Interviewer: The target is an aconitase/3-isopropylmalate dehydratase large subunit alpha/beta/alpha domain-containing protein: MVSELKDVKVDQAFIGSCTNGRVEDFQIATEILKGKRVHRGVRLILIPASQKVWLELAHNGLADILIESGGIICNPNCGPCFGAHMGMLAPGEVCISSSNRNFQGRMGAETSKIYLASPATVAASALTGFITDPREV

The starting binder is a 119-residue nanobody: QVQLQESGGGLVQSGGSLRLSCAASRNISDFEAMGWYRQAPGNQRELVASIDDKDSTDYVDSVKGRFTISRDIAENTVYLQMNSLNPEDTAVYYCKGALRLEIVVELYWGKGTQVTVSS

This is the structural model for those sequences.
Amino acid sequence: MVSELKDVKVDQAFIGSCTNGRVEDFQIATEILKGKRVHRGVRLILIPASQKVWLELAHNGLADILIESGGIICNPNCGPCFGAHMGMLAPGEVCISSSNRNFQGRMGAETSKIYLASPATVAASALTGFITDPREV
Amino acid sequence: QVQLQESGGGLVQSGGSLRLSCAASRNISDFEAMGWYRQAPGNQRELVASIDDKDSTDYVDSVKGRFTISRDIAENTVYLQMNSLNPEDTAVYYCKGALRLEIVVELYWGKGTQVTVSS
């Protein structure tokens, strides 16, 4: 199975949700993204859990790192069920997400290929464009 | 590739029972979690019940006390026992599996089985 992961292209990377978008999740991501850019073919979507988390990211400098790397920080009101806010995945597109695996209803099934991973793995995969071990970037 | 196949759906009268089965083409001990979701017409798919690789279970409030999720590793099957059914339980029921790989979890869905509860 590991060899299959090396060839898994990623189209969308997602960190956050109203239940899992904590400051430490984004801090982990910034440690990987700092000074680098998200792969041209990947949409990196970042949703802070609350307005308070968003404000903290702005004040502590993490938002700057996320934005400069090419990430898109979205409105905290969106929550994990807001597929329209992130845009719909096209048929055959692949999403890697730090969201809770137990939710999201039908949305995951309609997008066909969703992988769940730590924020570090999501960030590393956003840099390279395919599922990637964060220790190798 | 991994396939999940649901069975056991059908038409049942209010107050009745059904048992859904989800047969996996792969050893279910490789999944960190499996579960049942349902989707009524015009609604989004919602979680009903889940079971993890330590047999810890979770349920949505509306089915607690009426539904029981279980698994049989020897049969590679996850079950949903549904008792005291009411018309609001009418939906397509989907099996979902979360396959553990080294650095990611890969999500799989079954094709769904229809449950219809008549009044």

How does it sit on the target?

Designer: Mostly through its CDR3 loop. Numbering each chain sequentially, binder V105 and L107 form backbone hydrogen bonds with L116 and I114 in a target strand. Binder residues 101 to 104 lie against target V2, L5, Y115 and the loop from I131 to D133, while E32 in CDR1 forms a salt bridge with target R101. All structures and binding effects here are computed, and would take experiments to confirm.

Interviewer: Does the binder swap E106P weaken or strengthen the grip?

Designer: It strengthens the predicted grip, and this mutant becomes the parent sequence. Proline gives up glutamate's hydrogen bond to target Y115 but still rests against it. Binder L107 and Y108 gain contacts with target K113, and binder E102 pairs with target R135, though binder I103 leaves target I131. Proline may hold the loop in a shape that suits the strand.

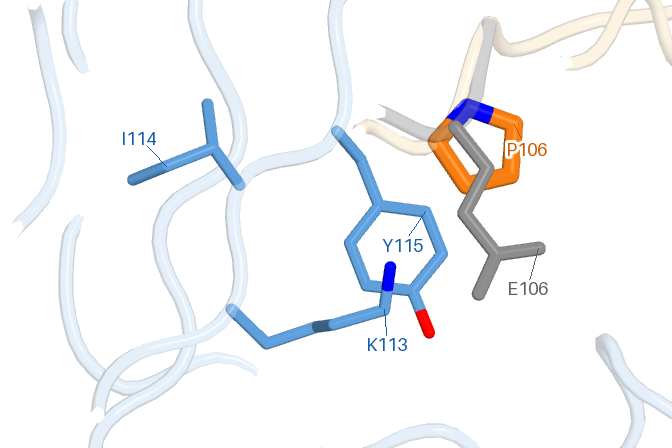
E106P beside target K113, I114 and Y115, with the old side chain gray, the new one orange and target residues blue. Each close-up shows one of several predicted models, with close polar atoms joined by dashes; the discussion ignores those that don't recur across predictions.

Interviewer: What does L107K do to affinity?

Designer: It lowers predicted affinity sharply. Leucine nestles against target I114 and L116, whereas the lysine mutant has no reliable placement. A charge probably suits that greasy patch poorly.

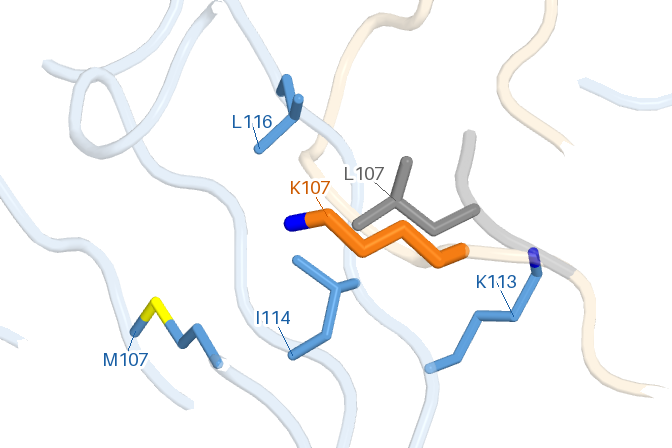
L107K overlaid on the parent's pose, with target M107, K113, I114 and L116.

Interviewer: Does Y108L improve binding?

Designer: No, it's predicted to be roughly neutral, so tyrosine stays. Leucine loses tyrosine's contact with target K113, and binder L107 loses its hydrogen bond to that lysine. Apparently neither contact is essential.

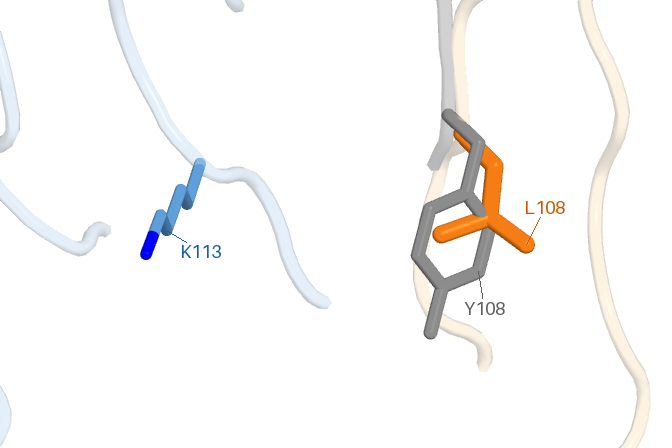
Y108L beside target K113.

Interviewer: Is Y108G a gain, a loss or neutral?

Designer: A large predicted loss, with no trustworthy binding arrangement. Glycine removes the ring that leans on target K113, but leucine loses that contact harmlessly, so missing bulk or added flexibility is the likelier cause.

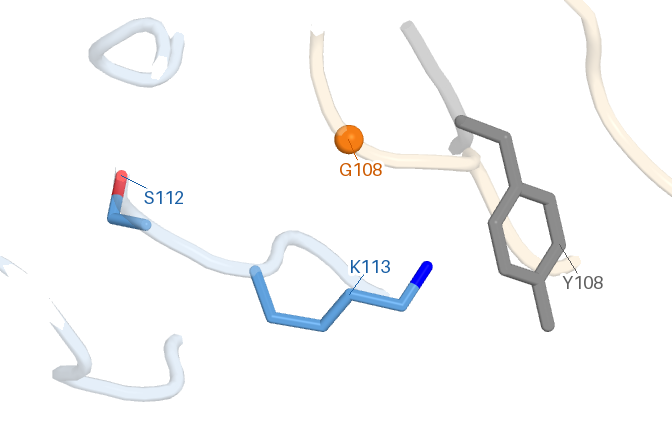
Y108G overlaid on the parent's pose, with target S112 and K113.

Interviewer: In your view, is L107Y a gain or a loss?

Designer: Seemingly a heavy loss in modelled binding. Tyrosine keeps leucine's contacts with target I114 and L116, reaches target N102 and F103, and hydrogen-bonds to the F103 backbone. Binder residues 107 and 108 both let go of target K113, but that also happens with Y108L, so the contacts don't explain the drop. Touching more of the target need not mean fitting it better.

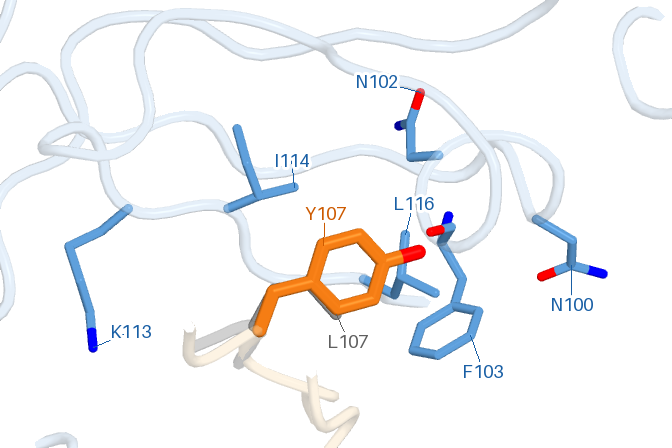
L107Y among target N100, N102, F103, K113, I114 and L116.

Interviewer: Would binding suffer with L101M?

Designer: No, it's expected to hold steady, and the parent sequence keeps leucine. Leucine touches target V2 and L5, while methionine touches M1 and L5. Either hydrophobic side chain seems to serve at the target's N-terminus.

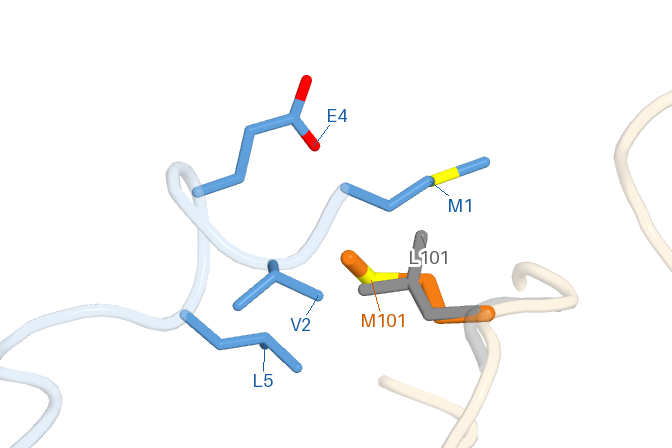
L101M beside target M1, V2, E4 and L5.

Interviewer: Does E102W weaken or strengthen the grip?

Designer: It strengthens the computed grip, and joins E106P in the parent sequence. Glutamate's salt bridge with target R135 gives way to tryptophan lying against target V2, L5 and D133, and binder L101 picks up target E4. Covering hydrophobic surface with a broad ring plausibly pays better than a charge pair that competes with water.

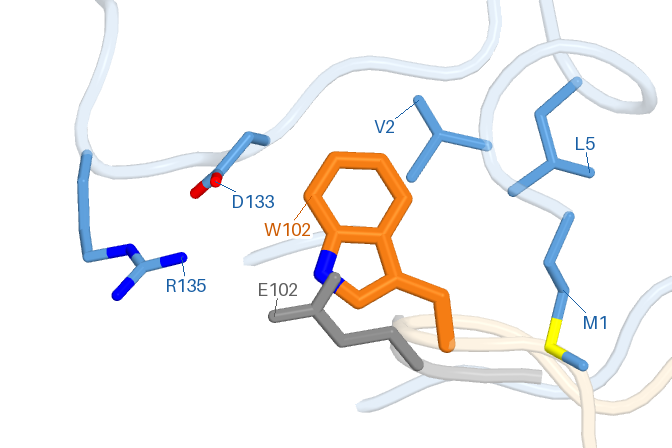
E102W among target M1, V2, L5, D133 and R135.

Interviewer: What does R26G, in CDR1, do to affinity?

Designer: It lowers predicted affinity greatly. Arginine forms a salt bridge with target E4, while glycine makes no lasting contact. Binder L101 also loses E4, although binder L47 gains target Q104. The arginine may anchor the binder to the N-terminal helix, and glycine may also loosen CDR1.

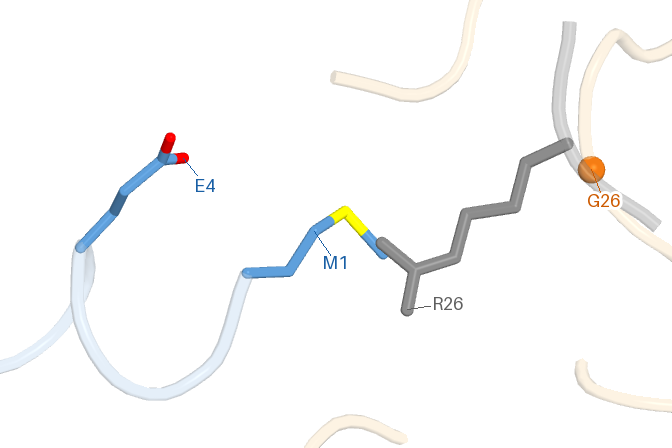
R26G beside target M1 and E4.

Interviewer: Does Y108Q improve binding?

Designer: No, it makes predicted binding far worse. Tyrosine rests on target K113, but with glutamine the binder's position is uncertain. Since the similarly sized leucine is tolerated, polarity looks like the problem.

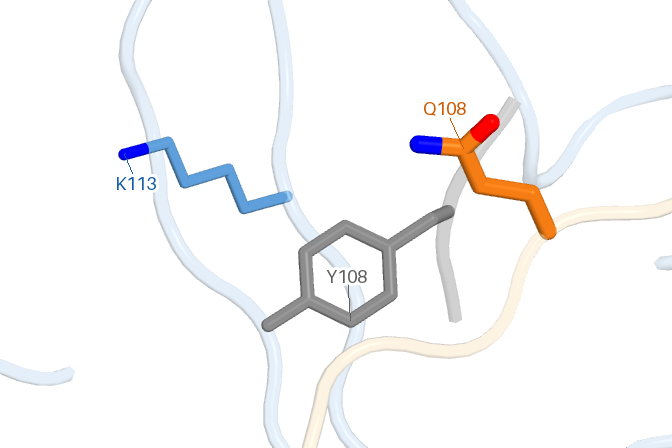
Y108Q beside target K113.

Interviewer: Label V105F as gain, loss or neutral.

Designer: A predicted loss. Phenylalanine keeps valine's backbone hydrogen bond with target L116 and adds packing against it, while binder W109 meets target M107. Those contacts don't account for the result. Perhaps valine, which branches next to the backbone, better supports a strand-like shape.

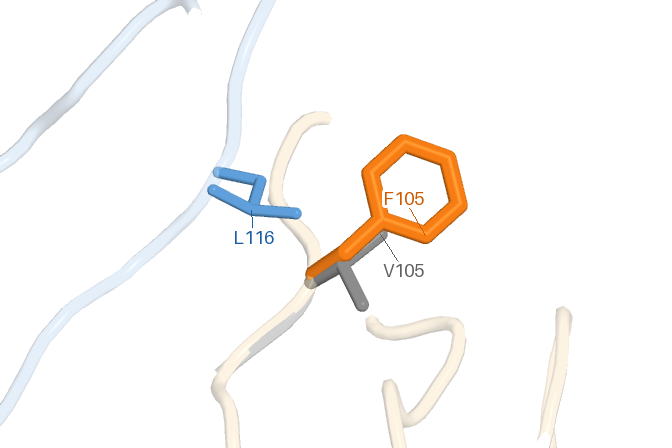
V105F beside target L116.

Interviewer: Would you call Y108W a gain or a loss?

Designer: Seemingly a large loss, as computed. Tyrosine's fit against target K113 gives way to no dependable arrangement. An aromatic ring alone apparently isn't enough, and tryptophan may be too big.

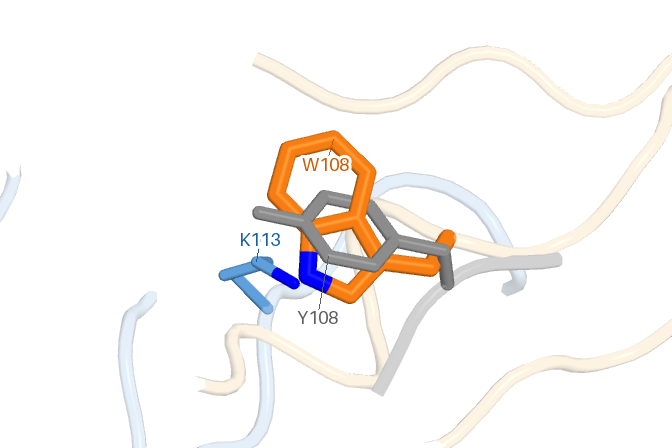
Y108W overlaid on the parent's pose, with target K113.

Interviewer: Would binding suffer with V105D?

Designer: Yes, predicted binding suffers badly. Valine pairs its backbone with target L116, whereas the mutant cannot be placed convincingly. Aspartate is charged and a poor strand former, and either trait could upset that pairing.

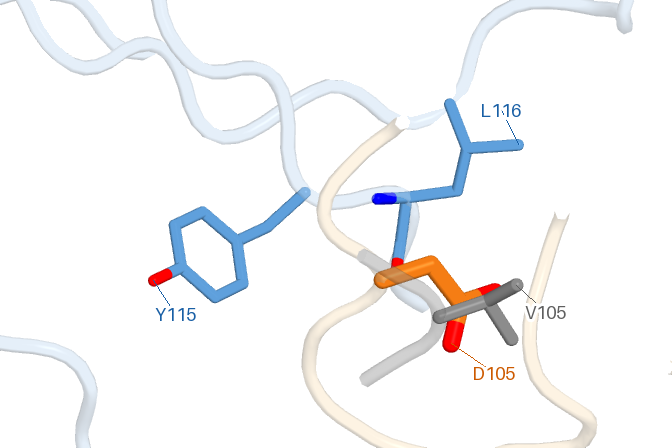
V105D overlaid on the parent's pose, with target Y115 and L116.

Interviewer: Does Y108D weaken or strengthen the grip?

Designer: It weakens the modelled grip severely. Aspartate could in principle pair with target K113, yet no credible complex emerges. Tyrosine's nonpolar bulk seems more useful here than an opposite charge.

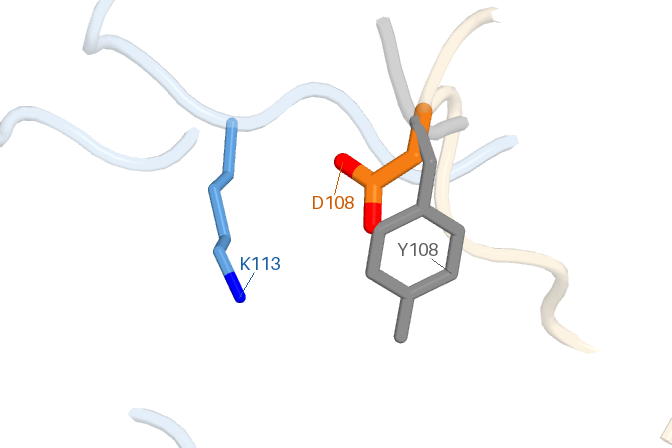
Y108D beside target K113.

Interviewer: What does P106I do to affinity?

Designer: It lowers expected affinity steeply. Isoleucine touches target Y115 as proline does, but the binder shifts. Its R26 and L101 lose target E4, its W102 trades target D133 for K6 and I131, and its I103 regains I131. That supports the idea that proline contributes shape more than greasiness.

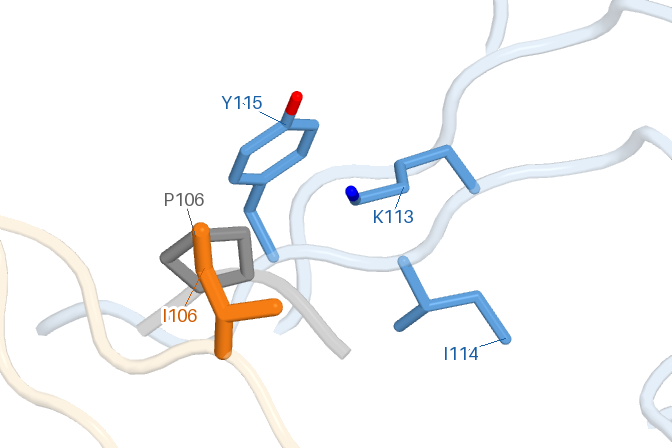
P106I beside target K113, I114 and Y115.

Interviewer: Does L101V improve binding?

Designer: No, it makes computed binding worse. Valine keeps target L5 but loses E4. The salt bridge from binder R26 to E4 goes too, and binder W102 exchanges target D133 for K6. With methionine tolerated, valine is probably too short.

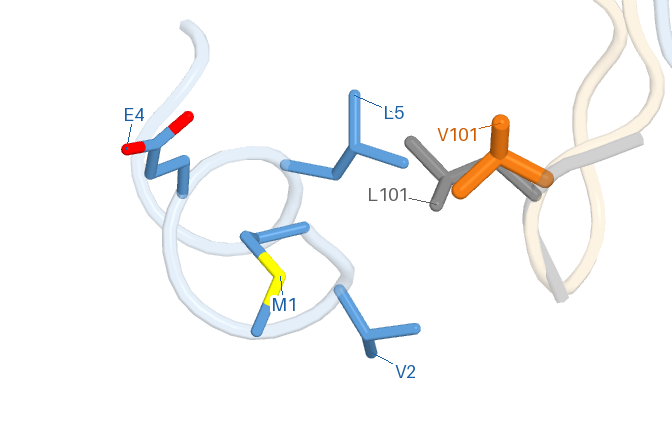
L101V beside target M1, V2, E4 and L5.

Interviewer: Is Y108R a gain, a loss or neutral?

Designer: A major predicted loss, with no clear way to sit on the target. Arginine puts a positive charge where tyrosine meets target K113. Repulsion may contribute, but aspartate and glutamine also fare badly, which points to lost hydrophobic character.

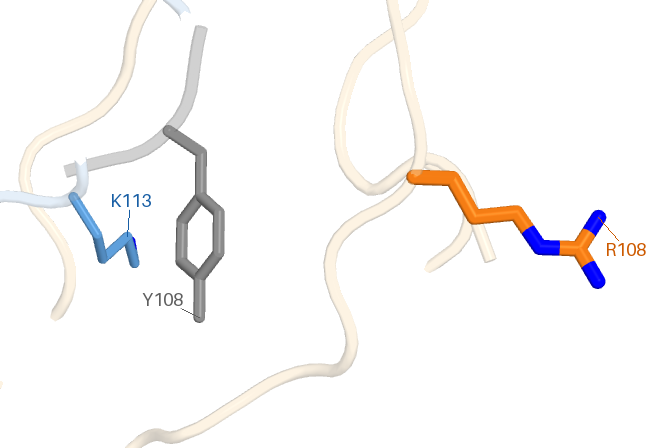
Y108R overlaid on the parent's pose, with target K113.

Interviewer: Do you see L107E as a gain or a loss?

Designer: Seemingly a steep loss in predicted binding. Leucine covers target I114 and L116, while the glutamate mutant's placement is unresolved. Both charges fare poorly here, as does the larger tyrosine, suggesting a preference for leucine's nonpolar character and size.

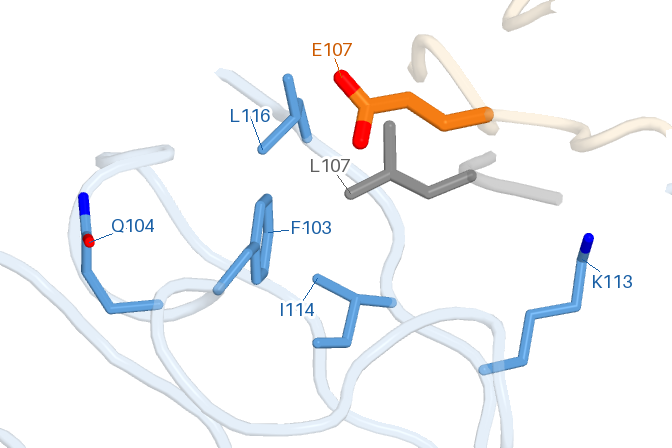
L107E among target F103, Q104, K113, I114 and L116.

Interviewer: Which design comes out best?

Designer: E106P+E102W, which is predicted to bind far better than the start, with moderate confidence in its interface: QVQLQESGGGLVQSGGSLRLSCAASRNISDFEAMGWYRQAPGNQRELVASIDDKDSTDYVDSVKGRFTISRDIAENTVYLQMNSLNPEDTAVYYCKGALRLWIVVPLYWGKGTQVTVSS

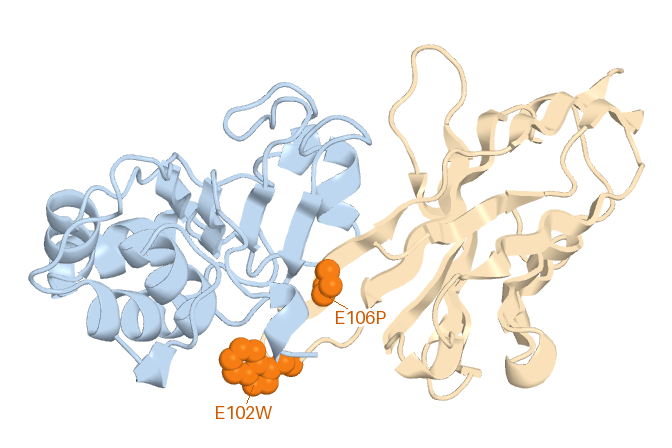
The final complex, with the target pale blue, the binder pale orange and the E106P+E102W side chains as orange spheres.

Interviewer: What does this target want from a binder?

Designer: The predictions favor a largely hydrophobic CDR3 paired, backbone to backbone, with the target strand from I114 to L116. Along that stretch of the binder, they prefer compact valine at 105, rigid proline at 106, leucine at 107, and a moderately large, mostly nonpolar tyrosine or leucine at 108.

At the target's N-terminal helix, they favor leucine or methionine at binder position 101, tryptophan's broad ring at 102, and arginine at 26 to pair with target E4. Binder I103 and V104 add packing, and framework Q44, R45 and W109 meet target R106, E110 and Q104 respectively, though no swap tests these.

The predictions argue against charge at 105, 107 or 108, glutamine at 108, and glycine at 26 or 108. They also disfavor shortening 101, exchanging the proline for isoleucine, and putting larger aromatic side chains at 105, 107 or 108, even where these add contacts.